# Fitting a nanobody to a MoaD/ThiS family protein

The nanobody covered one face of a MoaD/ThiS family protein from Clostridia, a surface formed by a helix, a shorter helical turn and the neighboring loops. All structures and outcomes described here were predicted by computer, and none was tested in the laboratory.

Target sequence: MQRVWVKVLFWEVEEELRGGTWLTVPAGATLADLFHVMVGRYPRFAAAVEGNPRLVLAMVDGVVRPDLRYKLAPDVRVVFYPALAGG

Starting nanobody: QVQLQESGGGLVQPGGSLRLSCAASGSISPWNLFGWYRQTPGNQRELVATITRLGIATYADSLKGRFTISRENAENTVYLQMNSLKPEDTAIYYCKYKAFKDLLNFNSYWGQGTQVTVSS

Backbone model:
């Protein structure tokens, strides 16, 4: 297991996601694996993204990673946000 | 087009244990997420635990390690082992299944619920 820091921008989500929090994932986990853990753990986040036609985007340590199969190193900082974020 | 069948609920004394099961059938997605939720009268359903396809589990903090979620992928079945049960655990327990259409978009399905009663 390893930990990653995760934050969510723009969506109406749980307070700890808006401020950022540490989550535990298996070694070799991808961005998609992290997303699925978050959908399971955070009902407001899950509701915000379920059925949403917008593309969810991610940055890892400030770099946009469009391929969700991107493998996460320990202690990286991940930010999820909507593709059509207008403010 | 996913059907969920919960079982394993019932009446138990405080300190006892129960194991809930939920079997999914129908159009099973290769990307999916199981969860257990519970609801008391007059309240919203609250999260108990979830487990991803890869076995990554999360738990509501209030359960203090008394509950364990597990799954059997070959049979599309999720379990909730509930130990050290307390009267406040009395609720209807619902299985939830999230089927991902792609890595990000998903649909949710609920079971009918199973009653757990912890009588003091």
């Amino acid at each position: 297991m390893q930990r990653v820091w995760v934050k969510v921008l723009f969506w109406e989500v749980e307070e700890e996601l808006r401020g950022g929090t540490w989550l535990t994932v298996p070694a070799g986990a991808t961005l998609a694996d992290l997303f699925h853990v978050m959908v399971g753990r955070y009902p407001r986040f899950a509701a915000a993204v379920e059925g949403n036609p917008r593309l969810v985007l991610a940055m890892v340590d400030g770099v946009v990673r469009p391929d969700l199969r991107y493998k996460l190193a320990p202690d990286v900082r991940v930010v999820f946000y909507p593709a059509l974020a207008g403010g | 087009q996913v059907q969920l069948q919960e079982s394993g609920g019932g009446l138990v004394q405080p300190g006892g244990s129960l194991r809930l099961s939920c079997a999914a059938s129908g159009s099973i997605s290769p990307w999916n997420l199981f969860g257990w939720y519970r609801q008391t009268p007059g309240n919203q359903r609250e999260l108990v635990a979830t487990i991803t396809r890869l076995g990554i589990a999360t738990y509501a903090d209030s359960l203090k390690g008394r509950f364990t979620i597990s799954r059997e992928n070959a049979e599309n079945t999720v379990y909730l082992q509930m130990n050290s049960l307390k009267p406040e655990d009395t609720a209807i327990y619902y299985c939830k299944y999230k089927a991902f259409k792609d890595l990000l978009n998903f649909n949710s399905y609920w079971g009918q619920g199973t009653q757990v009663t912890v009588s003091s």

Residues are numbered sequentially along each chain, not by an antibody scheme. Initially, the binder's CDR1 and CDR2 loops rested mainly on the target helix spanning A32 to R41, while CDR3 also reached target V49, E50, V56 and L68. Each variant was made from, and compared with, the best design so far, called the template.

## The main helix and its flanks

Variant 1 combined L54H, L103Y and L104M. Binder L54 had grazed target D33, L103 had touched target A32 and L68 and made a backbone hydrogen bond to H36, and L104 had lain against target F35, V56 and L68. The mutations were predicted to destabilize the complex greatly. No reliable binding arrangement emerged, so there were no new contacts to explain the loss.

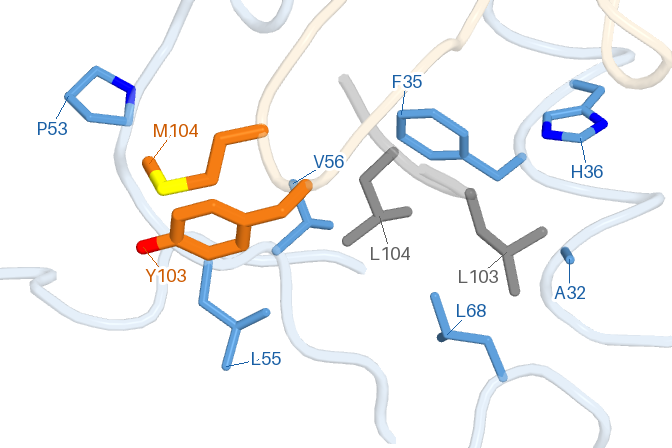
L103Y and L104M are overlaid on the template's pose near target F35, V56 and L68, with old side chains gray, new ones orange and target residues blue. Here and below, any dashes link polar atoms that lie close in one sampled model; the description keeps to bonds found in a majority of the models.

Variant 2 paired T52N with L54F. Binder T52 had sat on target H36 and V37, with L54 at the edge of target D33. Strong destabilization was predicted, and the binder could not be placed with confidence. Losing threonine's methyl group may have loosened the packing, although neither mutation was tested alone.

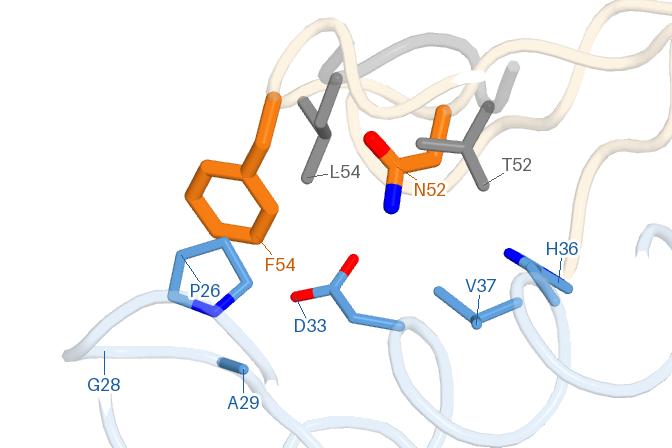
T52N and L54F are shown with target P26, D33, H36 and V37.

Variant 3 carried T52I and L103A, changing the same threonine and the leucine beside target A32 and L68. It was predicted to destabilize the complex severely and gave no dependable pose. Isoleucine might have crowded the helix, or alanine might have left a gap.

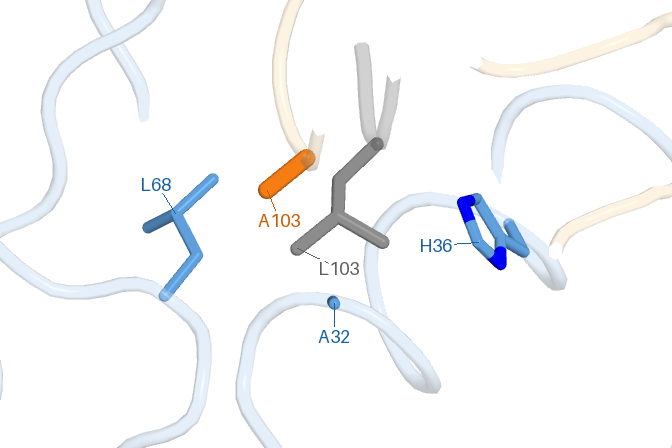
L103A is shown beside target A32, H36 and L68.

Variant 4 introduced L33H, T50L and N105Q, where the binder had touched target V39, G40 and, faintly, N52, respectively. The modelled complex was far less stable, and its geometry was uncertain. Glycine lets a partner approach a helix closely, so leucine may have been too large opposite target G40.

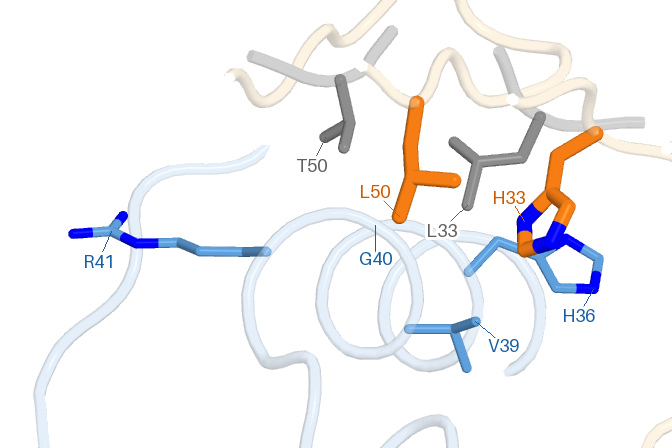
L33H and T50L are shown with target H36, V39, G40 and R41.

Variant 5 made T52L, T58Q and F100N. Binder T52 had covered target H36 and V37, T58 had met target R41, and F100 had lain on target F35 and H36. The set was predicted to destabilize the complex sharply. Without a trustworthy pose, the loss of aromatic packing remained only one possible cause.

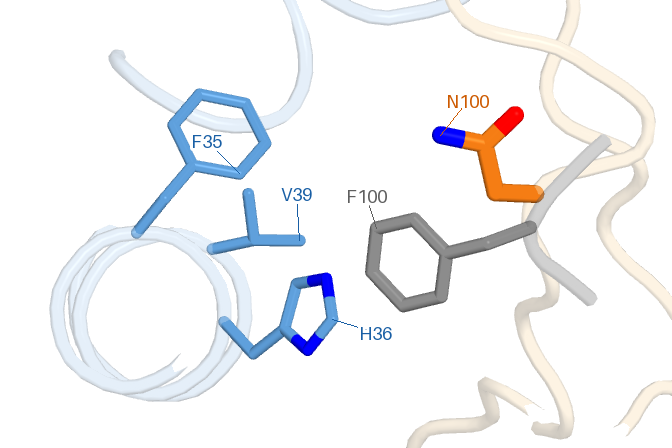
F100N is overlaid on the template's pose near target F35, H36 and V39.

## CDR3 and the hydrophobic patch beside the helix

Variant 6 combined W31I, N105Y and S108Y. Binder W31 had leaned on target H36, N105 had brushed target N52, and S108 had hydrogen-bonded to target E50. The mutations were predicted to stabilize the complex, and all three entered the template.

The binder shifted. Its Y105 settled against target F35, H36, V39 and V49 and hydrogen-bonded to H36, while I31 met target A32 and Y108 found no lasting partner. Binder R53 gained a salt bridge to target D33, although L103 and L104 lost some earlier contacts. Tyrosine plausibly suited a hydrophobic patch with a polar rim, but its contribution was not isolated.

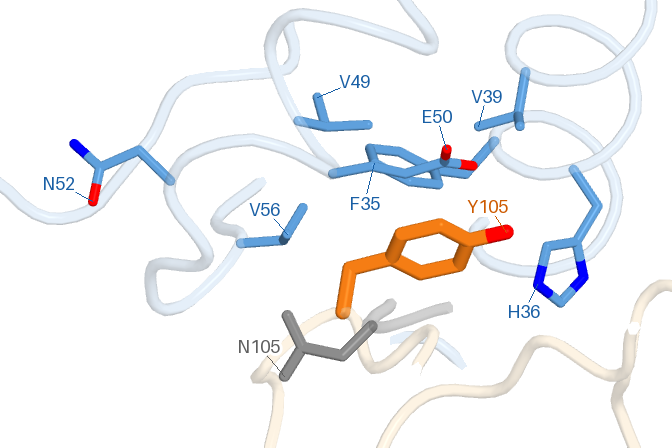
N105Y is shown among target F35, H36, V39 and V49.

Variant 7 carried T58N, L103H and L104N. In the new template, binder T58 touched target G40, L103 lay on target L55 and L68 and paired its backbone with that of V56, and L104 met target P53 and R54. A large destabilization was predicted, with no credible pose. Making both leucines polar probably sacrificed hydrophobic packing.

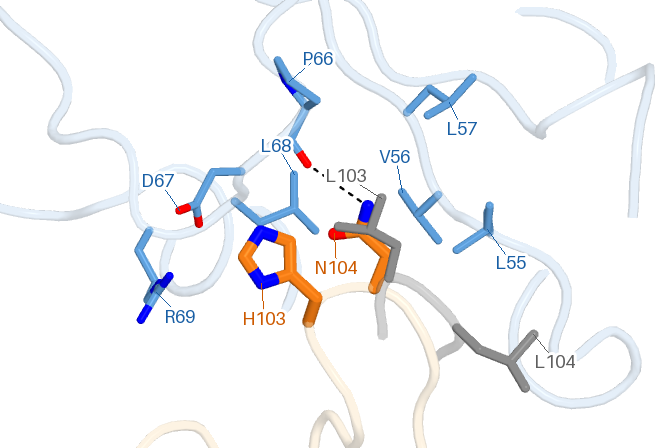
L103H and L104N are shown near target L55, V56, P66 and L68.

Variant 8 introduced F100Y, L103Y and Y105D. Binder F100 had nestled among target A32, F35, V56 and L68, with L103 on target L55 and L68 and Y105 on the patch around target F35. The changes were predicted to destabilize the complex heavily. The pose was unresolved, but a charged aspartate would likely have been costly on that largely nonpolar surface.

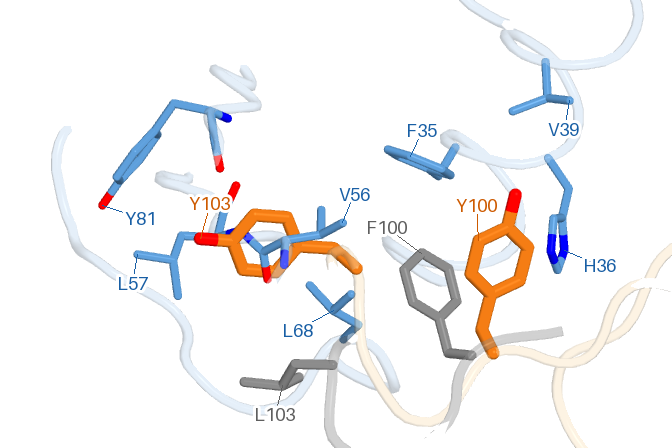
F100Y and L103Y are overlaid on the template's pose near target F35, V56 and L68.

Variant 9 paired T50P, opposite target G40, with L103G, beside target L55, V56 and L68. The predicted complex was much less stable, and no clear arrangement appeared. Proline removes a backbone hydrogen-bond donor and glycine removes a side chain, so either could have unsettled the binding surface.

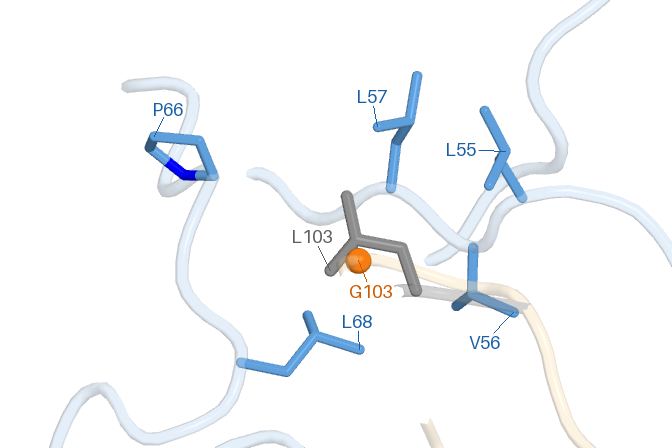
L103G is overlaid on the template's pose beside target L55, V56 and L68.

Variant 10 made K98Y, F100M and N107S. Binder K98 had formed a salt bridge with target E50, N107 had skimmed the same residue, and F100 had covered target A32, F35, V56 and L68. Predicted stability was essentially unchanged, and the template was kept. Binder Y98 touched target V39 and hydrogen-bonded to E50, M100 retained target F35 and L68, and S107 had no persistent contact. The replacements apparently did comparable work.

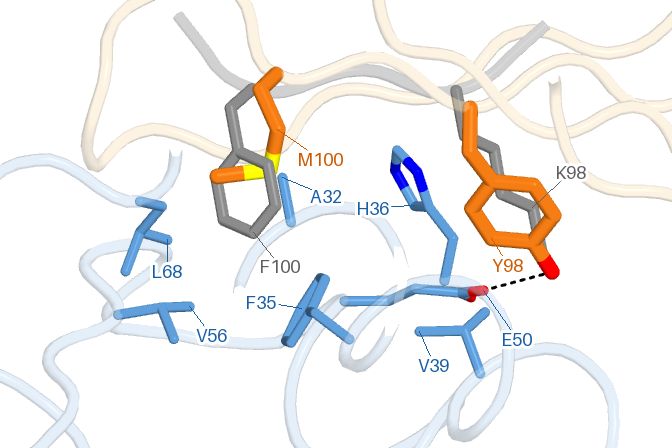
K98Y and F100M are shown with target F35, V39, E50 and L68.

## The CDR2 edge and the loops opposite CDR3

Variant 11 had only I56V, at a binder position touching target P26 and V37. It was predicted to stabilize the complex and became the template. Valine kept both partners, so the contacts did not explain the gain, though the shorter side chain may have fitted more easily.

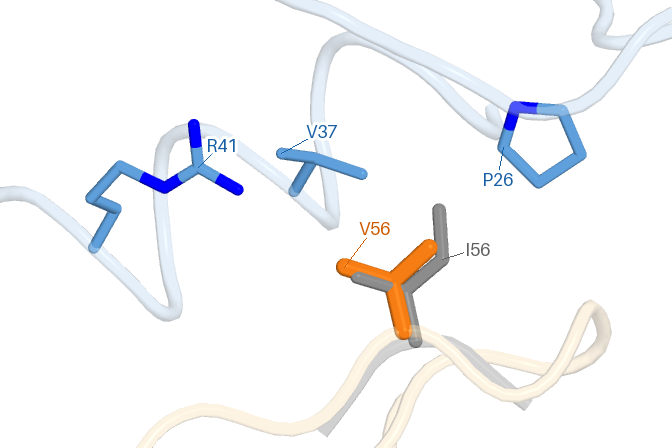
Binder I56V is shown with target P26, V37 and R41.

Variant 12 combined R53S, L103H and F106Y. Binder R53 had paired with target D33, L103 had held target L55, V56 and L68, and F106 had lacked a regular partner. The combination was predicted to destabilize the complex greatly, leaving the pose undefined. Removing a salt bridge together with a hydrophobic contact was a plausible cause.

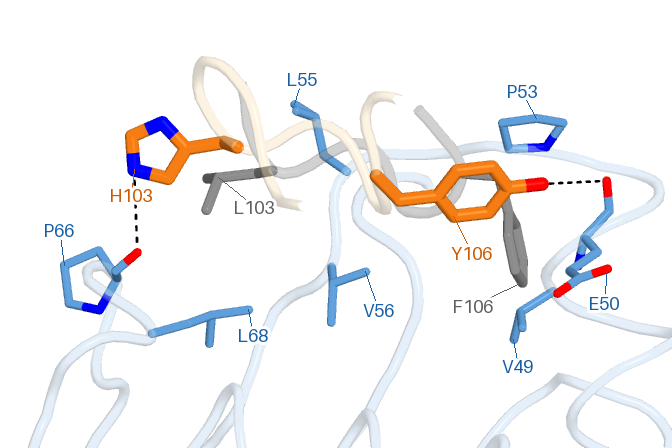
L103H and F106Y are shown near target V49, E50, L55 and L68.

Variant 13 paired D102T with F106Y. Binder D102 had only grazed target L55, and F106 had made no consistent contact. The pair was predicted to stabilize the complex and was carried forward.

Binder Y106 occupied the site where Y105 had settled in variant 6, against target F35, H36, V39 and V49. It hydrogen-bonded to H36 and paired its backbone with that of target R54. Binder L103 moved to target P66 and D67, while T102 had no lasting contact. CDR3 seemed to have slid into a better register, although either mutation could have encouraged this.

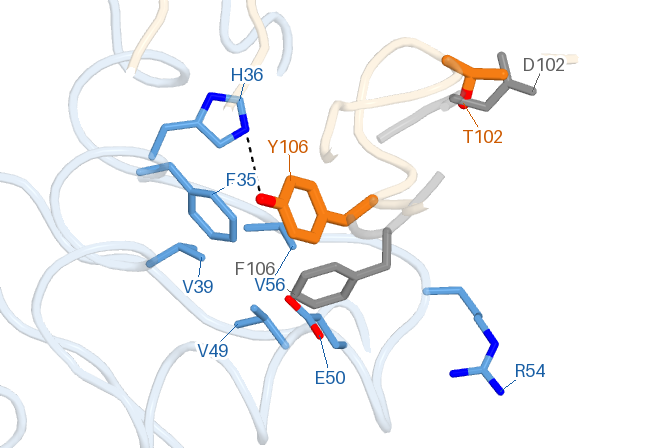
D102T and F106Y are shown with target F35, H36, V49 and R54.

Variant 14 contained L104N alone. Binder L104 had packed against target V56, L57, P66 and L68, pairing its backbone with that of V56. The mutation was predicted to destabilize the complex strongly. Asparagine hydrogen-bonded to the target backbone at V49, R54 and V56, but the binder shifted, and its L33, T50 and T52 lost contacts on the helix. The new polar bonds apparently could not replace leucine's hydrophobic anchoring.

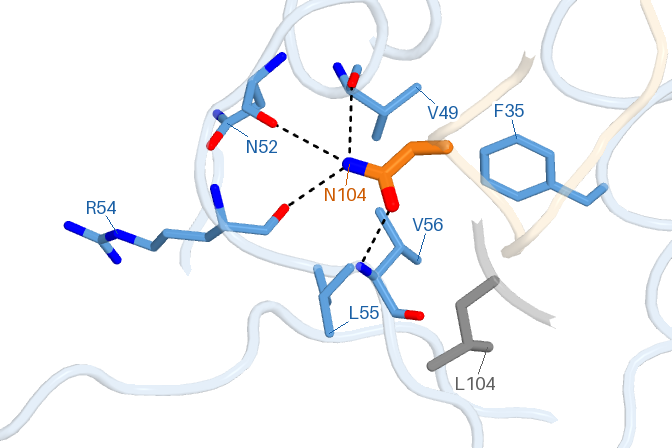
L104N is shown near target V49, R54, L55 and V56, with the template overlaid on the variant's pose.

## The rim of the interface

Variant 15 carried T58N, K98S and K101E. Binder T58 had touched target G40 and R41, K98 had met target V39 and formed a salt bridge with E50, and K101 had no regular partner. The set was predicted to stabilize the complex and joined the template.

Binder N58 hydrogen-bonded to the backbone of target G40, while S98 made only glancing contacts and E101 none that lasted. Helix ends expose backbone carbonyls, which may have suited the amide, but the gain could not be assigned to one mutation.

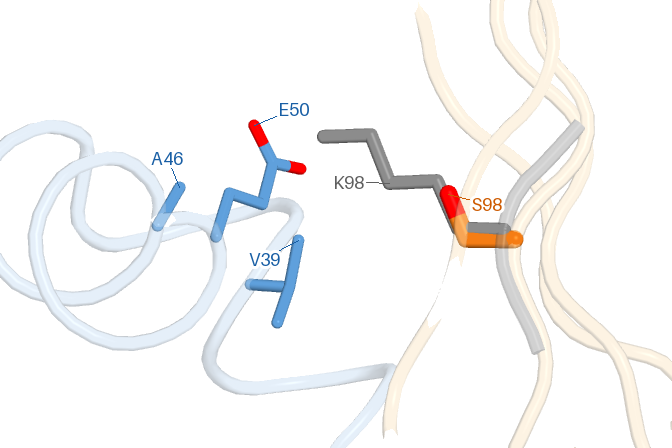
K98S is shown with target V39, A46 and E50.

Variant 16 introduced R53W, N58L and Y105H. Binder R53 had formed the salt bridge to target D33, N58 had bonded to target G40, and Y105 had lain on target R54 and L55, hydrogen-bonding to R54. A large destabilization was predicted. Binder W53 scarcely reached target D33, L58 rested on target V37, G40 and R41, and H105 kept only target L55. Binder Y108 also lost its hydrogen bond to target R54. The added packing probably could not repay the lost polar interactions.

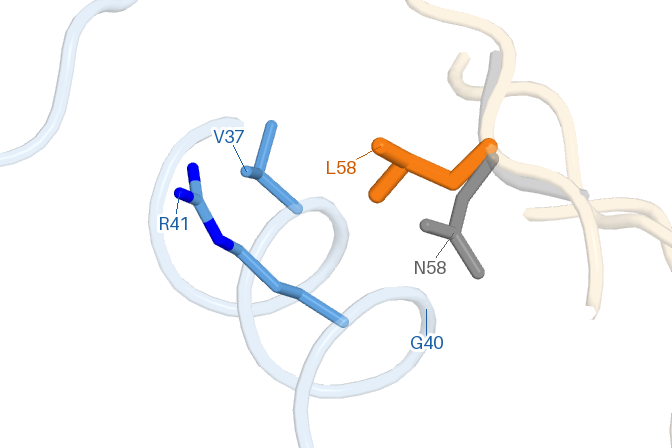
N58L is shown against target V37, G40 and R41.

## What the target wanted from a binder

The best design was variant 15, whose complex was predicted to be far more stable than the starting one. It carried W31I, I56V, T58N, K98S, K101E, D102T, N105Y, F106Y and S108Y.

Final nanobody: QVQLQESGGGLVQPGGSLRLSCAASGSISPINLFGWYRQTPGNQRELVATITRLGVANYADSLKGRFTISRENAENTVYLQMNSLKPEDTAIYYCKYSAFETLLYYNYYWGQGTQVTVSS

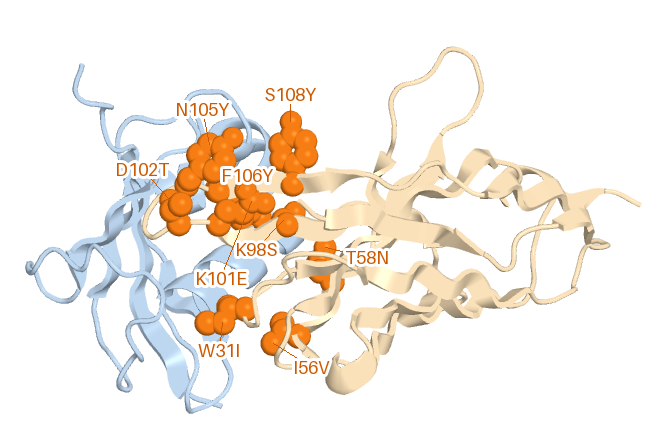
The final complex is shown with the target pale blue, the binder pale orange and side chains that differ from the start as orange spheres.

The predictions favored a hydrophobic center supplied by CDR3. Binder F100 and Y106 covered the patch around target F35, and binder L104 and Y106 paired their backbones with target V56 and R54. Single mutations supported leucine over asparagine at binder position 104 and valine over isoleucine at 56. Methionine appeared tolerable at 100, though only in combination with other changes.

Along the helix, the favored design kept binder L33 and the compact T50 and T52. Polar groups lined the rim: binder R53 and K96 formed salt bridges with target D33 and E50, binder N58 bonded to target G40, and binder Y105, N107 and Y108 hydrogen-bonded to target R54.

The predictions disfavored variants that replaced binder T50, T52, R53 or L103, or put small polar residues on the hydrophobic patch. Those changes always came with others, so they were warnings rather than demonstrated requirements.